Designing a nanobody against quercetin 2,3-dioxygenase

The target is a bacterial quercetin 2,3-dioxygenase, an enzyme that cleaves the flavonol quercetin. The site combines strands and loops, mixing aromatic side chains with charged ones.

Target sequence: MSPFRKPGRLGEGRGGTHLCPDGREKPMKTTIRKADERGAANFGWLDSRHSFSFGDYFDPAHMGFGPLRVINEDRVAPGGGFPTHPHRDMEIISYVLDGGLAHKDSTGAAGVVRPGDVQRMTAGTGVRHSEFNASDAEPAHFLQIWILPAQTGLEPGYEQKHFTPEELRGRLRLIAAPQGRDGALRIHQDAEVYATRLDRGETIRRPLAEGRGAWVQVARGALNVNGAALSAGDGLAATGPGELIIESAGEAEALLFDMAL

Starting nanobody: EVQLVESGGGLVQPGGSLRLSCTASGMISRNNDMGWYRQAPGNQRELAATIYLGGSTNYADSVKGRFTISRDKNTVYLQMNSLKPEDTAVYYCHLQQLLSFRGDEDYWGQGTQVTVSS

The two are predicted to dock like this:
């Protein structure tokens, strides 16, 4: 009578099924990326955690998910930063959680990314840029996200937009998409990026189509996703088709990537 | 210091095939992408194919379906089938190392000539 079961938090091949009695599909495959198992780098002025292989951190089980190549959670001390360095053929998104991140690049663009701001840089044929903590008194805390472009050799570009807490409250707010719909930043990949802020008791349901993968990244607080408990820094990969059910046990902030696989 | 050595270029008839290889040596980060770029006379260097960390690939539209990139450790291969005269170019091996605070570092081979001529 009770055909429904929640899986443990291990890999999907060992989990149970949560099938509803109304004749639903096979359980959606999910995999958890634990925050405390991420790669780490610490240079004094930088504390960085890598969800995927990056820099000196290499783990063949975590090399990316679809076109999503990098999710680094960085904390930069006052006065610290990344001196001028090059990028090519990458879509780079900065999502600031606390403080400010100052950007200057070889196209002459400059600005500060603060909480609620989202920056996209298309490196394309080549760009050099620097990124420093905007403050000499407070730390900066942000996510750096690299998404492979669908096409190489694009013209370099930069875009920044602001999304208020109210826009994120209780919903998935589109912040980046291939055509930049609904006021989102444009990215040059078949990927949609959403941000959300959830309070206790709020639930989001999102269908995930066949051929698509989703990555849920918890930036703050804690969430349950399809029965899996996630806390800040944790990620969850899901492969469609199916439905993502995101529930909050308290205040939480998260990103959702919906991408072609 | 990273060094890239290409081989496998040559003269081939239209419709023919060639297999390029490139071996990287030196101080190579485990986190790197490898690929092949090409440059025809009078043109800018353009991507032919890349194989990313983790095994996913990207191809220029002009070669998609005809070229296949593959990798074994520090050696990358480009299988080029159904070659056309417009594929004539110098093909360069490319390696891009991922560095957390220095951005991307690019290394290039000396190039190998591919000539497709009847």
């Amino acid at each position: 009578m009770s055909p429904f079961r929640k899986p443990g938090r291990l890999g999907e091949g060992r989990g149970g099924t949560h099938l509803c009695p109304d004749g639903r599909e096979k359980p959606m495959k999910t995999t958890i990326r634990k925050a405390d198992e991420r790669g780490a780098a610490n240079f004094g002025w930088l504390d960085s955690r890598h969800s995927f292989s990056f820099g000196d951190y290499f783990d063949p089980a975590h090399m990316g998910f679809g076109p999503l190549r990098v999710i680094n959670e960085d904390r930069v001390a006052p006065g610290g930063g990344f001196p001028t360095h090059p990028h090519r053929d990458m879509e780079i998104i900065s999502y600031v959680l606390d403080g400010g991140l100052a950007h200057k690049d070889s196209t002459g663009a400059a600005g500060v990314v603060r909480p609620g701001d989202v920056q996209r840089m298309t490196a394309g044929t080549g760009v050099r840029h620097s990124e420093f903590n905007a403050s000499d008194a407070e730390p900066a805390h942000f996510l750096q996200i690299w998404i492979l472009p669908a096409q190489t050799g694009l013209e370099p570009g930069y875009e920044q937009k602001h999304f208020t807490p109210e826009e994120l409250r209780g919903r998935l707010r589109l912040i980046a998409a291939p055509q930049g719909r609904d006021g989102a930043l444009r990215i040059h990949q078949d990927a949609e990026v959403y941000a959300t802020r959830l309070d206790r008791g709020e639930t989001i349901r999102r269908p995930l189509a066949e051929g698509r993968g989703a990555w849920v990244q918890v930036a703050r607080g804690a969430l349950n996703v399809n029965g899996a408990a996630l806390s800040a820094g944790d990620g969850l990969a899901a492969t469609g088709p199916g439905e993502l059910i995101i529930e909050s046990a308290g205040e939480a902030e998260a990103l959702l990537f919906d991408m072609a696989l | 210091e990273v060094q890239l050595v290409e081989s496998g270029g040559g003269l081939v008839q239209p419709g023919g095939s060639l297999r390029l290889s490139c071996t990287a040596s030196g101080m190579i980060s485990r986190n790197n992408d490898m690929g092949w770029y090409r440059q025809a006379p009078g043109n800018q260097r353009e991507l032919a194919a890349t194989i990313y960390l983790g095994g996913s690939t990207n191809y220029a539209d002009s070669v998609k379906g005809r070229f296949t990139i593959s990798r074994d450790k520090n050696t990358v291969y480009l299988q080029m089938n159904s070659l056309k005269p417009e594929d004539t170019a110098v093909y360069y091996c490319h390696l891009q190392q991922l560095l957390s605070f220095r951005g991307d570092e690019d290394y290039w081979g000396q190039g190998t000539q591919v000539t497709v001529s009847s």

Numbering runs sequentially along each chain, not by an antibody scheme. All structures and shifts in binding come from computation, and no experiment has checked them. Each round alters the current lead, initially the starting nanobody.

Q: May I ask whether changing aspartate 106 to glutamine is bad news for binding?

A: Yes, predicted binding is far worse. Asp106, in CDR3, forms a salt bridge with the target's Arg88. Glutamine lacks the charge, which probably explains why no reliable pose emerges. The current lead stands.

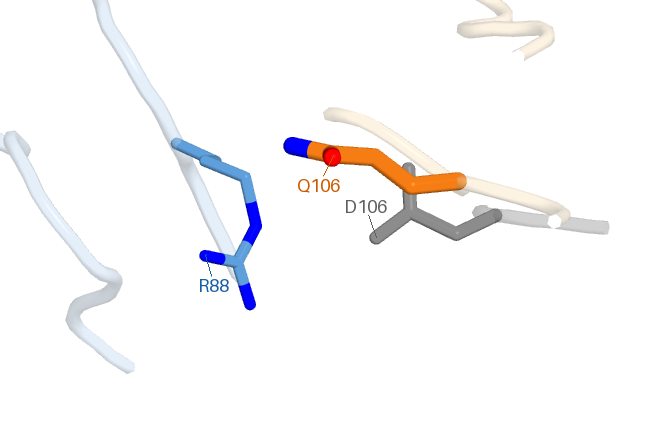
Aspartate 106 to glutamine near Arg88, with the old side chain gray, the new one orange and target residues blue. Throughout, dashed lines are the polar contacts of just the one model drawn; the description keeps to bonds found in a majority of the models.

Q: Does changing tyrosine 52 to histidine and serine 100 to aspartate damage binding?

A: It does, severely, in the prediction, and both are dropped. Tyr52 in CDR2 rests against the target's Leu148, and Ser100 in CDR3 against its Phe54. More polar replacements may suit these greasy neighbours poorly, but the variant cannot be placed confidently, and neither change can be singled out.

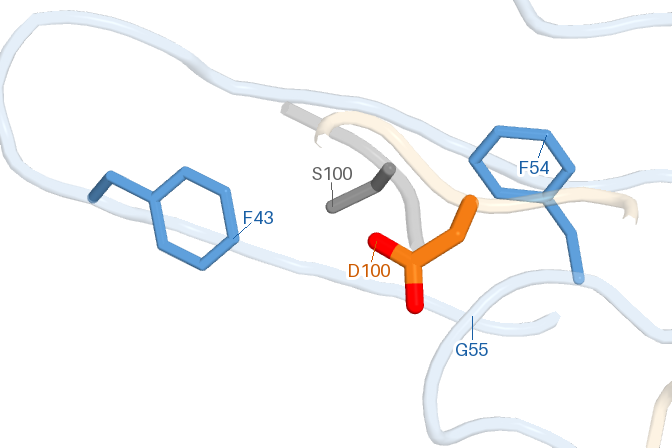
Serine 100 to aspartate, with the target's Phe43, Phe54 and Gly55.

Q: Which way does asparagine 31 to tyrosine shift affinity?

A: Neither way; predicted affinity is about level, so Asn31 stays. This CDR1 residue lies against the target's Ser53 and Phe54 and hydrogen-bonds to its backbone at Gly55 and Tyr57. Tyrosine keeps the Tyr57 bond and adds packing on Gly55 and Phe58. However, the pose shifts and the binder's Asp33 loses its salt bridge to the target's Arg69, so gains and losses may cancel.

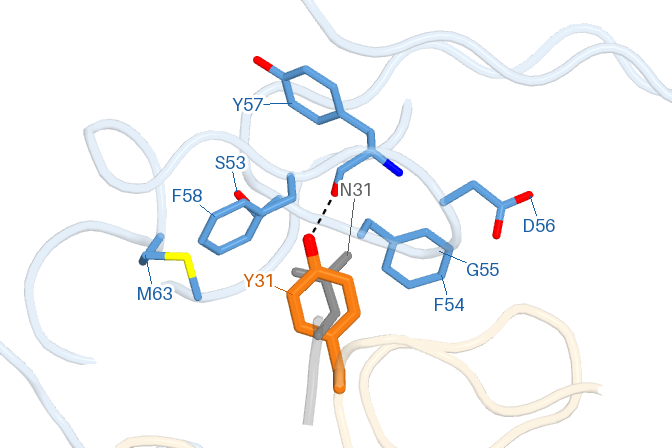
Asparagine 31 to tyrosine beside the target's stretch from Ser53 to Phe58.

Q: Following serine 29 to leucine and glycine 54 to phenylalanine, how does the binder compare with the current lead?

A: It is predicted to bind comparably, and neither change is kept. The original residues only graze the target. Now Leu29 in CDR1 presses on the target's Gly55 and Asp56, and the new CDR2 phenylalanine on its Met63. The binder's Asp33 salt bridge and Tyr52 packing disappear, perhaps offsetting the added surface.

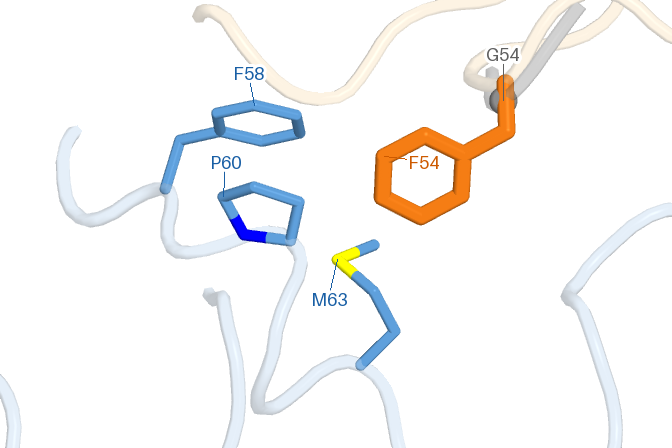
Glycine 54 to phenylalanine, with the target's Phe58, Pro60 and Met63.

Q: Is it bad news to change aspartate 33 to isoleucine and tyrosine 52 to histidine?

A: Yes, modelled binding falls steeply, with no dependable pose, and both are discarded. Isoleucine cannot pair with the target's Arg69, and histidine offers its Leu148 a smaller, more polar ring. Both rounds containing His52 fare badly, though neither tests it alone.

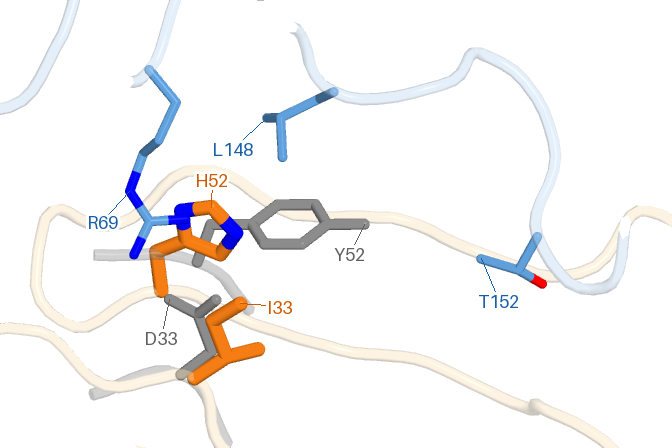
Aspartate 33 to isoleucine and tyrosine 52 to histidine, overlaid on the earlier pose near the target's Arg69, Leu148 and Thr152.

Q: Do arginine 102 to isoleucine and aspartate 106 to glutamine together harm binding?

A: They do; predicted binding suffers greatly, no convincing pose appears, and the current lead remains. Arg102 in CDR3 merely brushes the target's His85 and Pro86. Gln106, unable to form the salt bridge to the target's Arg88, is enough for such a drop on its own, so we learn little about isoleucine.

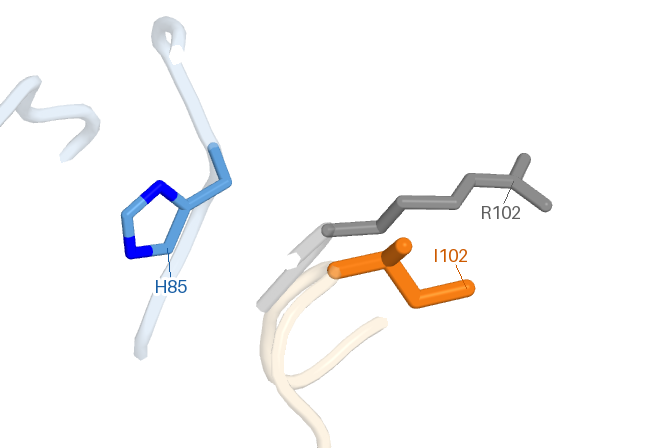
Arginine 102 to isoleucine near the target's His85.

Q: In which direction does serine 100 to tyrosine move affinity?

A: Upward, by prediction, and this becomes the current lead. Tyrosine keeps serine's contact with the target's Phe54, reaches Phe82, and hydrogen-bonds to Asn72 and Asp74, while its backbone bonds to His85. A ring with a polar tip seems to suit this mixed patch. The pose also shifts, giving the binder's Ser29 and Leu98 hydrogen bonds to the backbone of the target's Gly55.

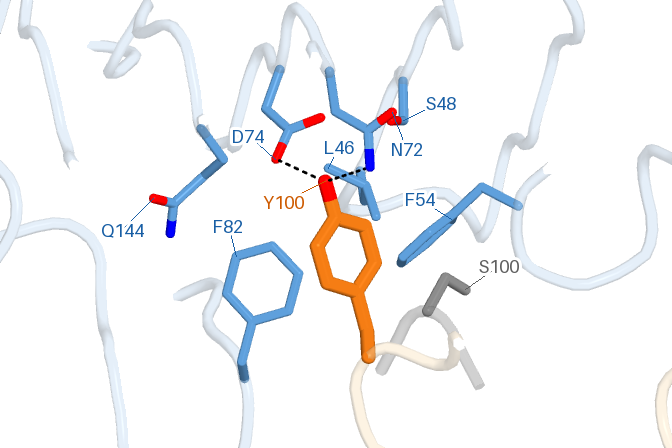
Serine 100 to tyrosine among target residues including Phe54, Asn72, Asp74 and Phe82.

Q: After tyrosine 52 to phenylalanine, how does the binder compare?

A: It is expected to bind worse, so Tyr52 stays. Either ring sits against the target's Leu148. The missing hydroxyl presumably matters, although these contacts do not show why.

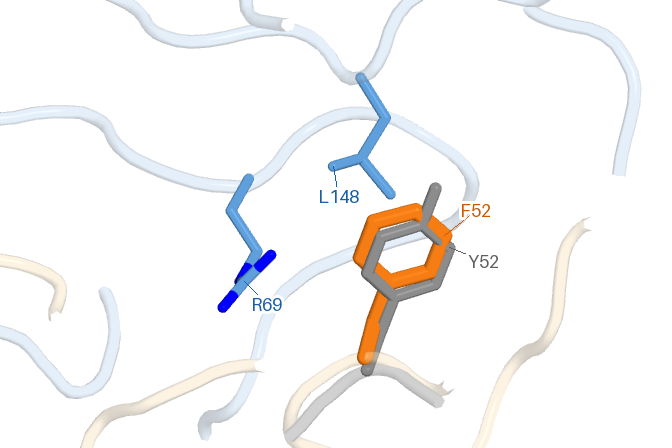
Tyrosine 52 to phenylalanine, with the target's Arg69 and Leu148.

Q: Would you call asparagine 58 to histidine bad news?

A: Neither bad nor good; predicted binding holds, and Asn58 is retained. In CDR2, asparagine skims the target's Thr152, and histidine skims Ala150 as well. Such glancing contacts probably contribute little.

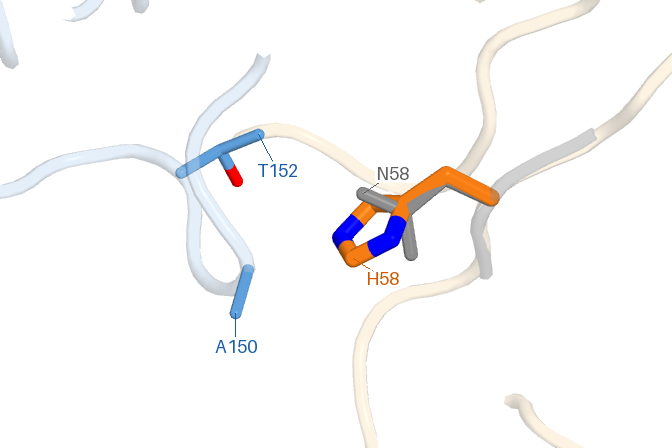
Asparagine 58 to histidine near the target's Ala150 and Thr152.

Q: Does aspartate 104 to asparagine damage binding?

A: It does in the model, and it is set aside. Asp104 in CDR3 has no stable partner in the current lead, whereas asparagine hydrogen-bonds to the target's Pro86, His87 and Arg88 and lies against Trp146. But the pose moves, and the binder's Tyr100 loses its bonds to the target's Asn72 and Asp74. The local gain may cost more elsewhere.

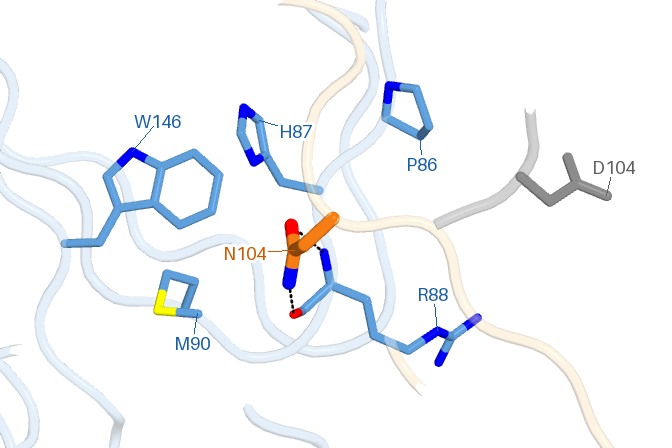
Aspartate 104 to asparagine, with the target's Pro86, His87, Arg88 and Trp146.

Q: Where do aspartate 33 to tryptophan and phenylalanine 101 to arginine send affinity?

A: Sharply downward, the prediction says, leaving no trustworthy pose; neither is kept. Tryptophan replaces the acidic partner of the target's Arg69 with bulk. Arginine brings charge where Phe101, in CDR3, nestles among the target's Phe43, Trp45, Phe82, Pro83 and His85. Either could be responsible.

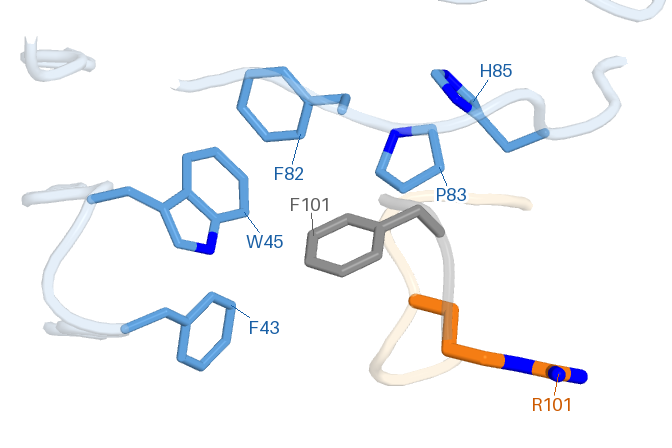
Phenylalanine 101 to arginine, with the target's Phe43, Trp45, Phe82, Pro83 and His85.

Q: Following asparagine 31 to serine, how does the binder measure up?

A: Its computed binding is worse, so Asn31 remains. Serine still hydrogen-bonds to the target's backbone at Gly55 and Tyr57, and now at Phe54, but no longer leans on Ser53. The binder's Ser29 loses its bond to the target's Gly55, and its Leu98 leaves Arg69. The shorter side chain may support its surroundings less well than asparagine or tyrosine.

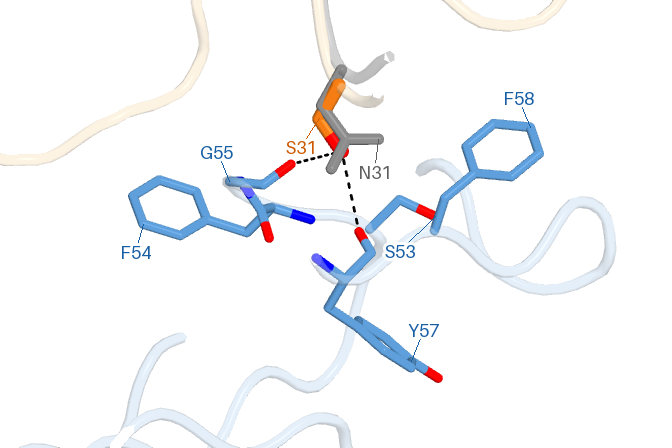
Asparagine 31 to serine, with the target's Ser53, Phe54, Gly55, Tyr57 and Phe58.

Q: May I ask whether phenylalanine 101 to asparagine, with glutamate 105 to aspartate, is bad news?

A: No, it is good news for predicted binding, and both enter the current lead. Yet these CDR3 positions lose contacts. Asn101 retains only the target's Phe43 from the aromatic cluster, and Asp105 gives up glutamate's hold on His87, just grazing Pro86. Elsewhere, the binder's Leu47 and Tyr52 meet the target's Asp89, the tyrosine through a hydrogen bond. Smaller loop residues may let the nanobody seat better, but this round cannot divide the credit.

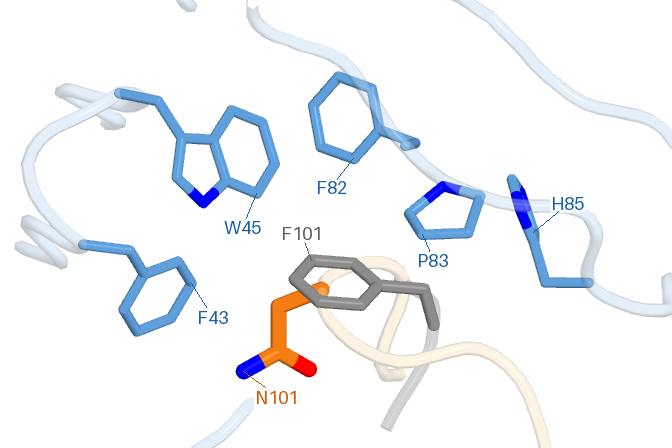
Phenylalanine 101 to asparagine beside the target's Phe43, Trp45, Phe82, Pro83 and His85.

Q: Does arginine 102 to glycine hurt binding?

A: It does; modelled binding declines, and Arg102 stays. Arginine has no persistent target contact here, and glycine only brushes the target's Thr84 and His85. The binder's Leu47 and Tyr52 lose the target's Asp89, so glycine may act indirectly by loosening CDR3.

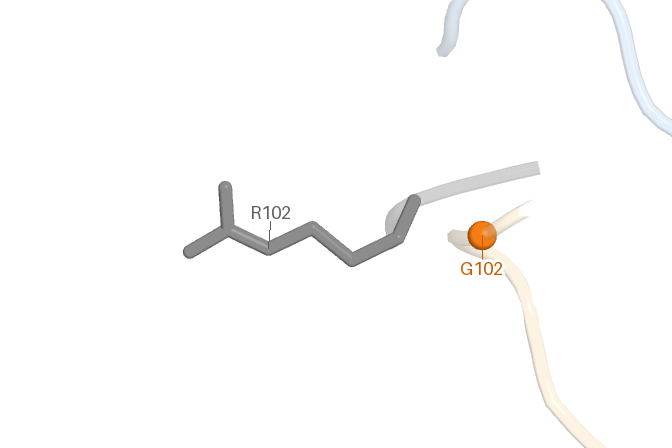
Arginine 102 to glycine, with no target residue close enough to draw.

Q: Which way does tyrosine 100 to serine shift affinity?

A: Upward; predicted affinity rises, making this the current lead. By now Tyr100 lies against the target's Phe54 and Phe82 without its earlier hydrogen bonds. Serine instead touches Phe43 and hydrogen-bonds to His50. The preference seems to depend on the surrounding loop: tyrosine wins alongside the binder's Phe101 and Glu105, serine alongside Asn101 and Asp105.

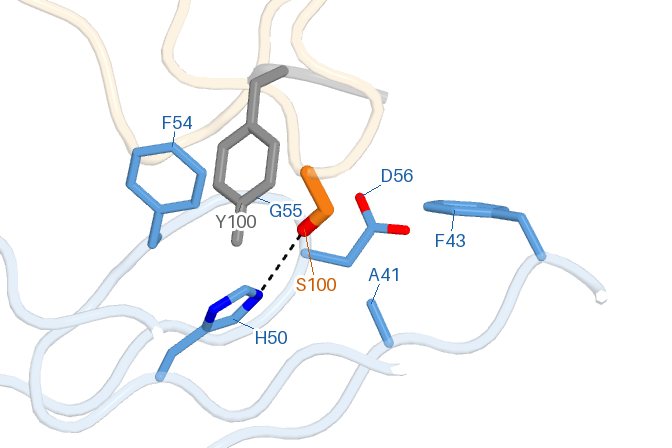
Tyrosine 100 to serine, with target residues including Phe43, His50 and Phe54.

Q: After aspartate 105 to glutamate, how does the binder compare with the current lead?

A: It is predicted to bind worse, so Asp105 stays. Aspartate has no lasting target contact, and glutamate scarcely reaches the target's Pro86. The binder's Asp104 gains contact with the target's Trp146, but Leu47 loses Asp89. With charge unchanged, the shorter side chain appears preferable here, perhaps through loop shape.

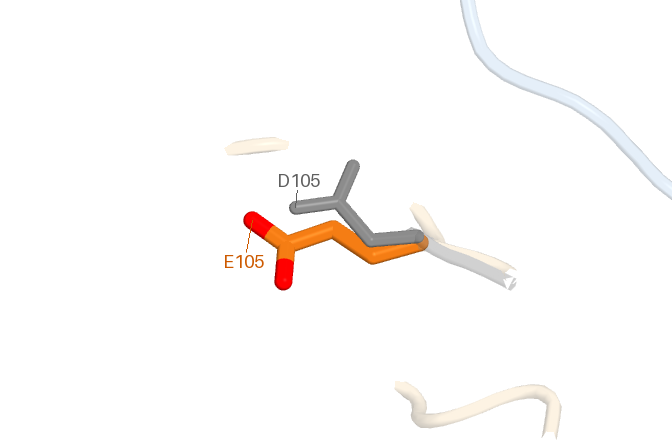
Aspartate 105 to glutamate, with no target residue near enough to show.

The best design comes from round 15, with a confidently modelled interface and far better predicted binding than the start. It differs only by phenylalanine 101 to asparagine and glutamate 105 to aspartate.

Final nanobody: EVQLVESGGGLVQPGGSLRLSCTASGMISRNNDMGWYRQAPGNQRELAATIYLGGSTNYADSVKGRFTISRDKNTVYLQMNSLKPEDTAVYYCHLQQLLSNRGDDDYWGQGTQVTVSS

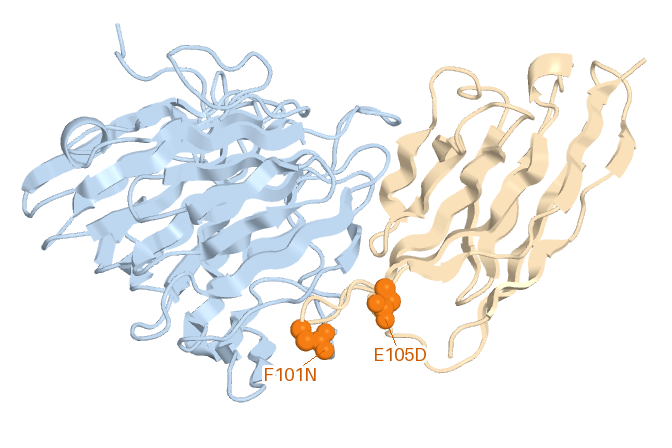
The final complex, with the target pale blue, the binder pale orange and side chains that differ from the start as orange spheres.

What does this target want? The predictions favor an acid at binder position 106 facing the target's Arg88. Asp33 opposite Arg69 also looks worth keeping, though it is never changed alone. They favor Asn31 along the target's backbone at Gly55 and Tyr57, and Tyr52 against its Leu148. In CDR3, the binder's Leu98 lies against the target's Phe54 and Trp146, and its Arg102 finally forms a salt bridge with Glu131. Around these, the models prefer small polar residues in combination: Ser100 and Asn101 by the target's Phe43, and Asp105.

They argue against neutralizing the binder's Asp104 or Asp106, removing the Tyr52 hydroxyl, shortening Asn31 to serine, or putting glycine at 102. Extra bulk at 29, 31, 54 or 58 brings no predicted gain, and new contacts seem useful only when the rest of the interface holds.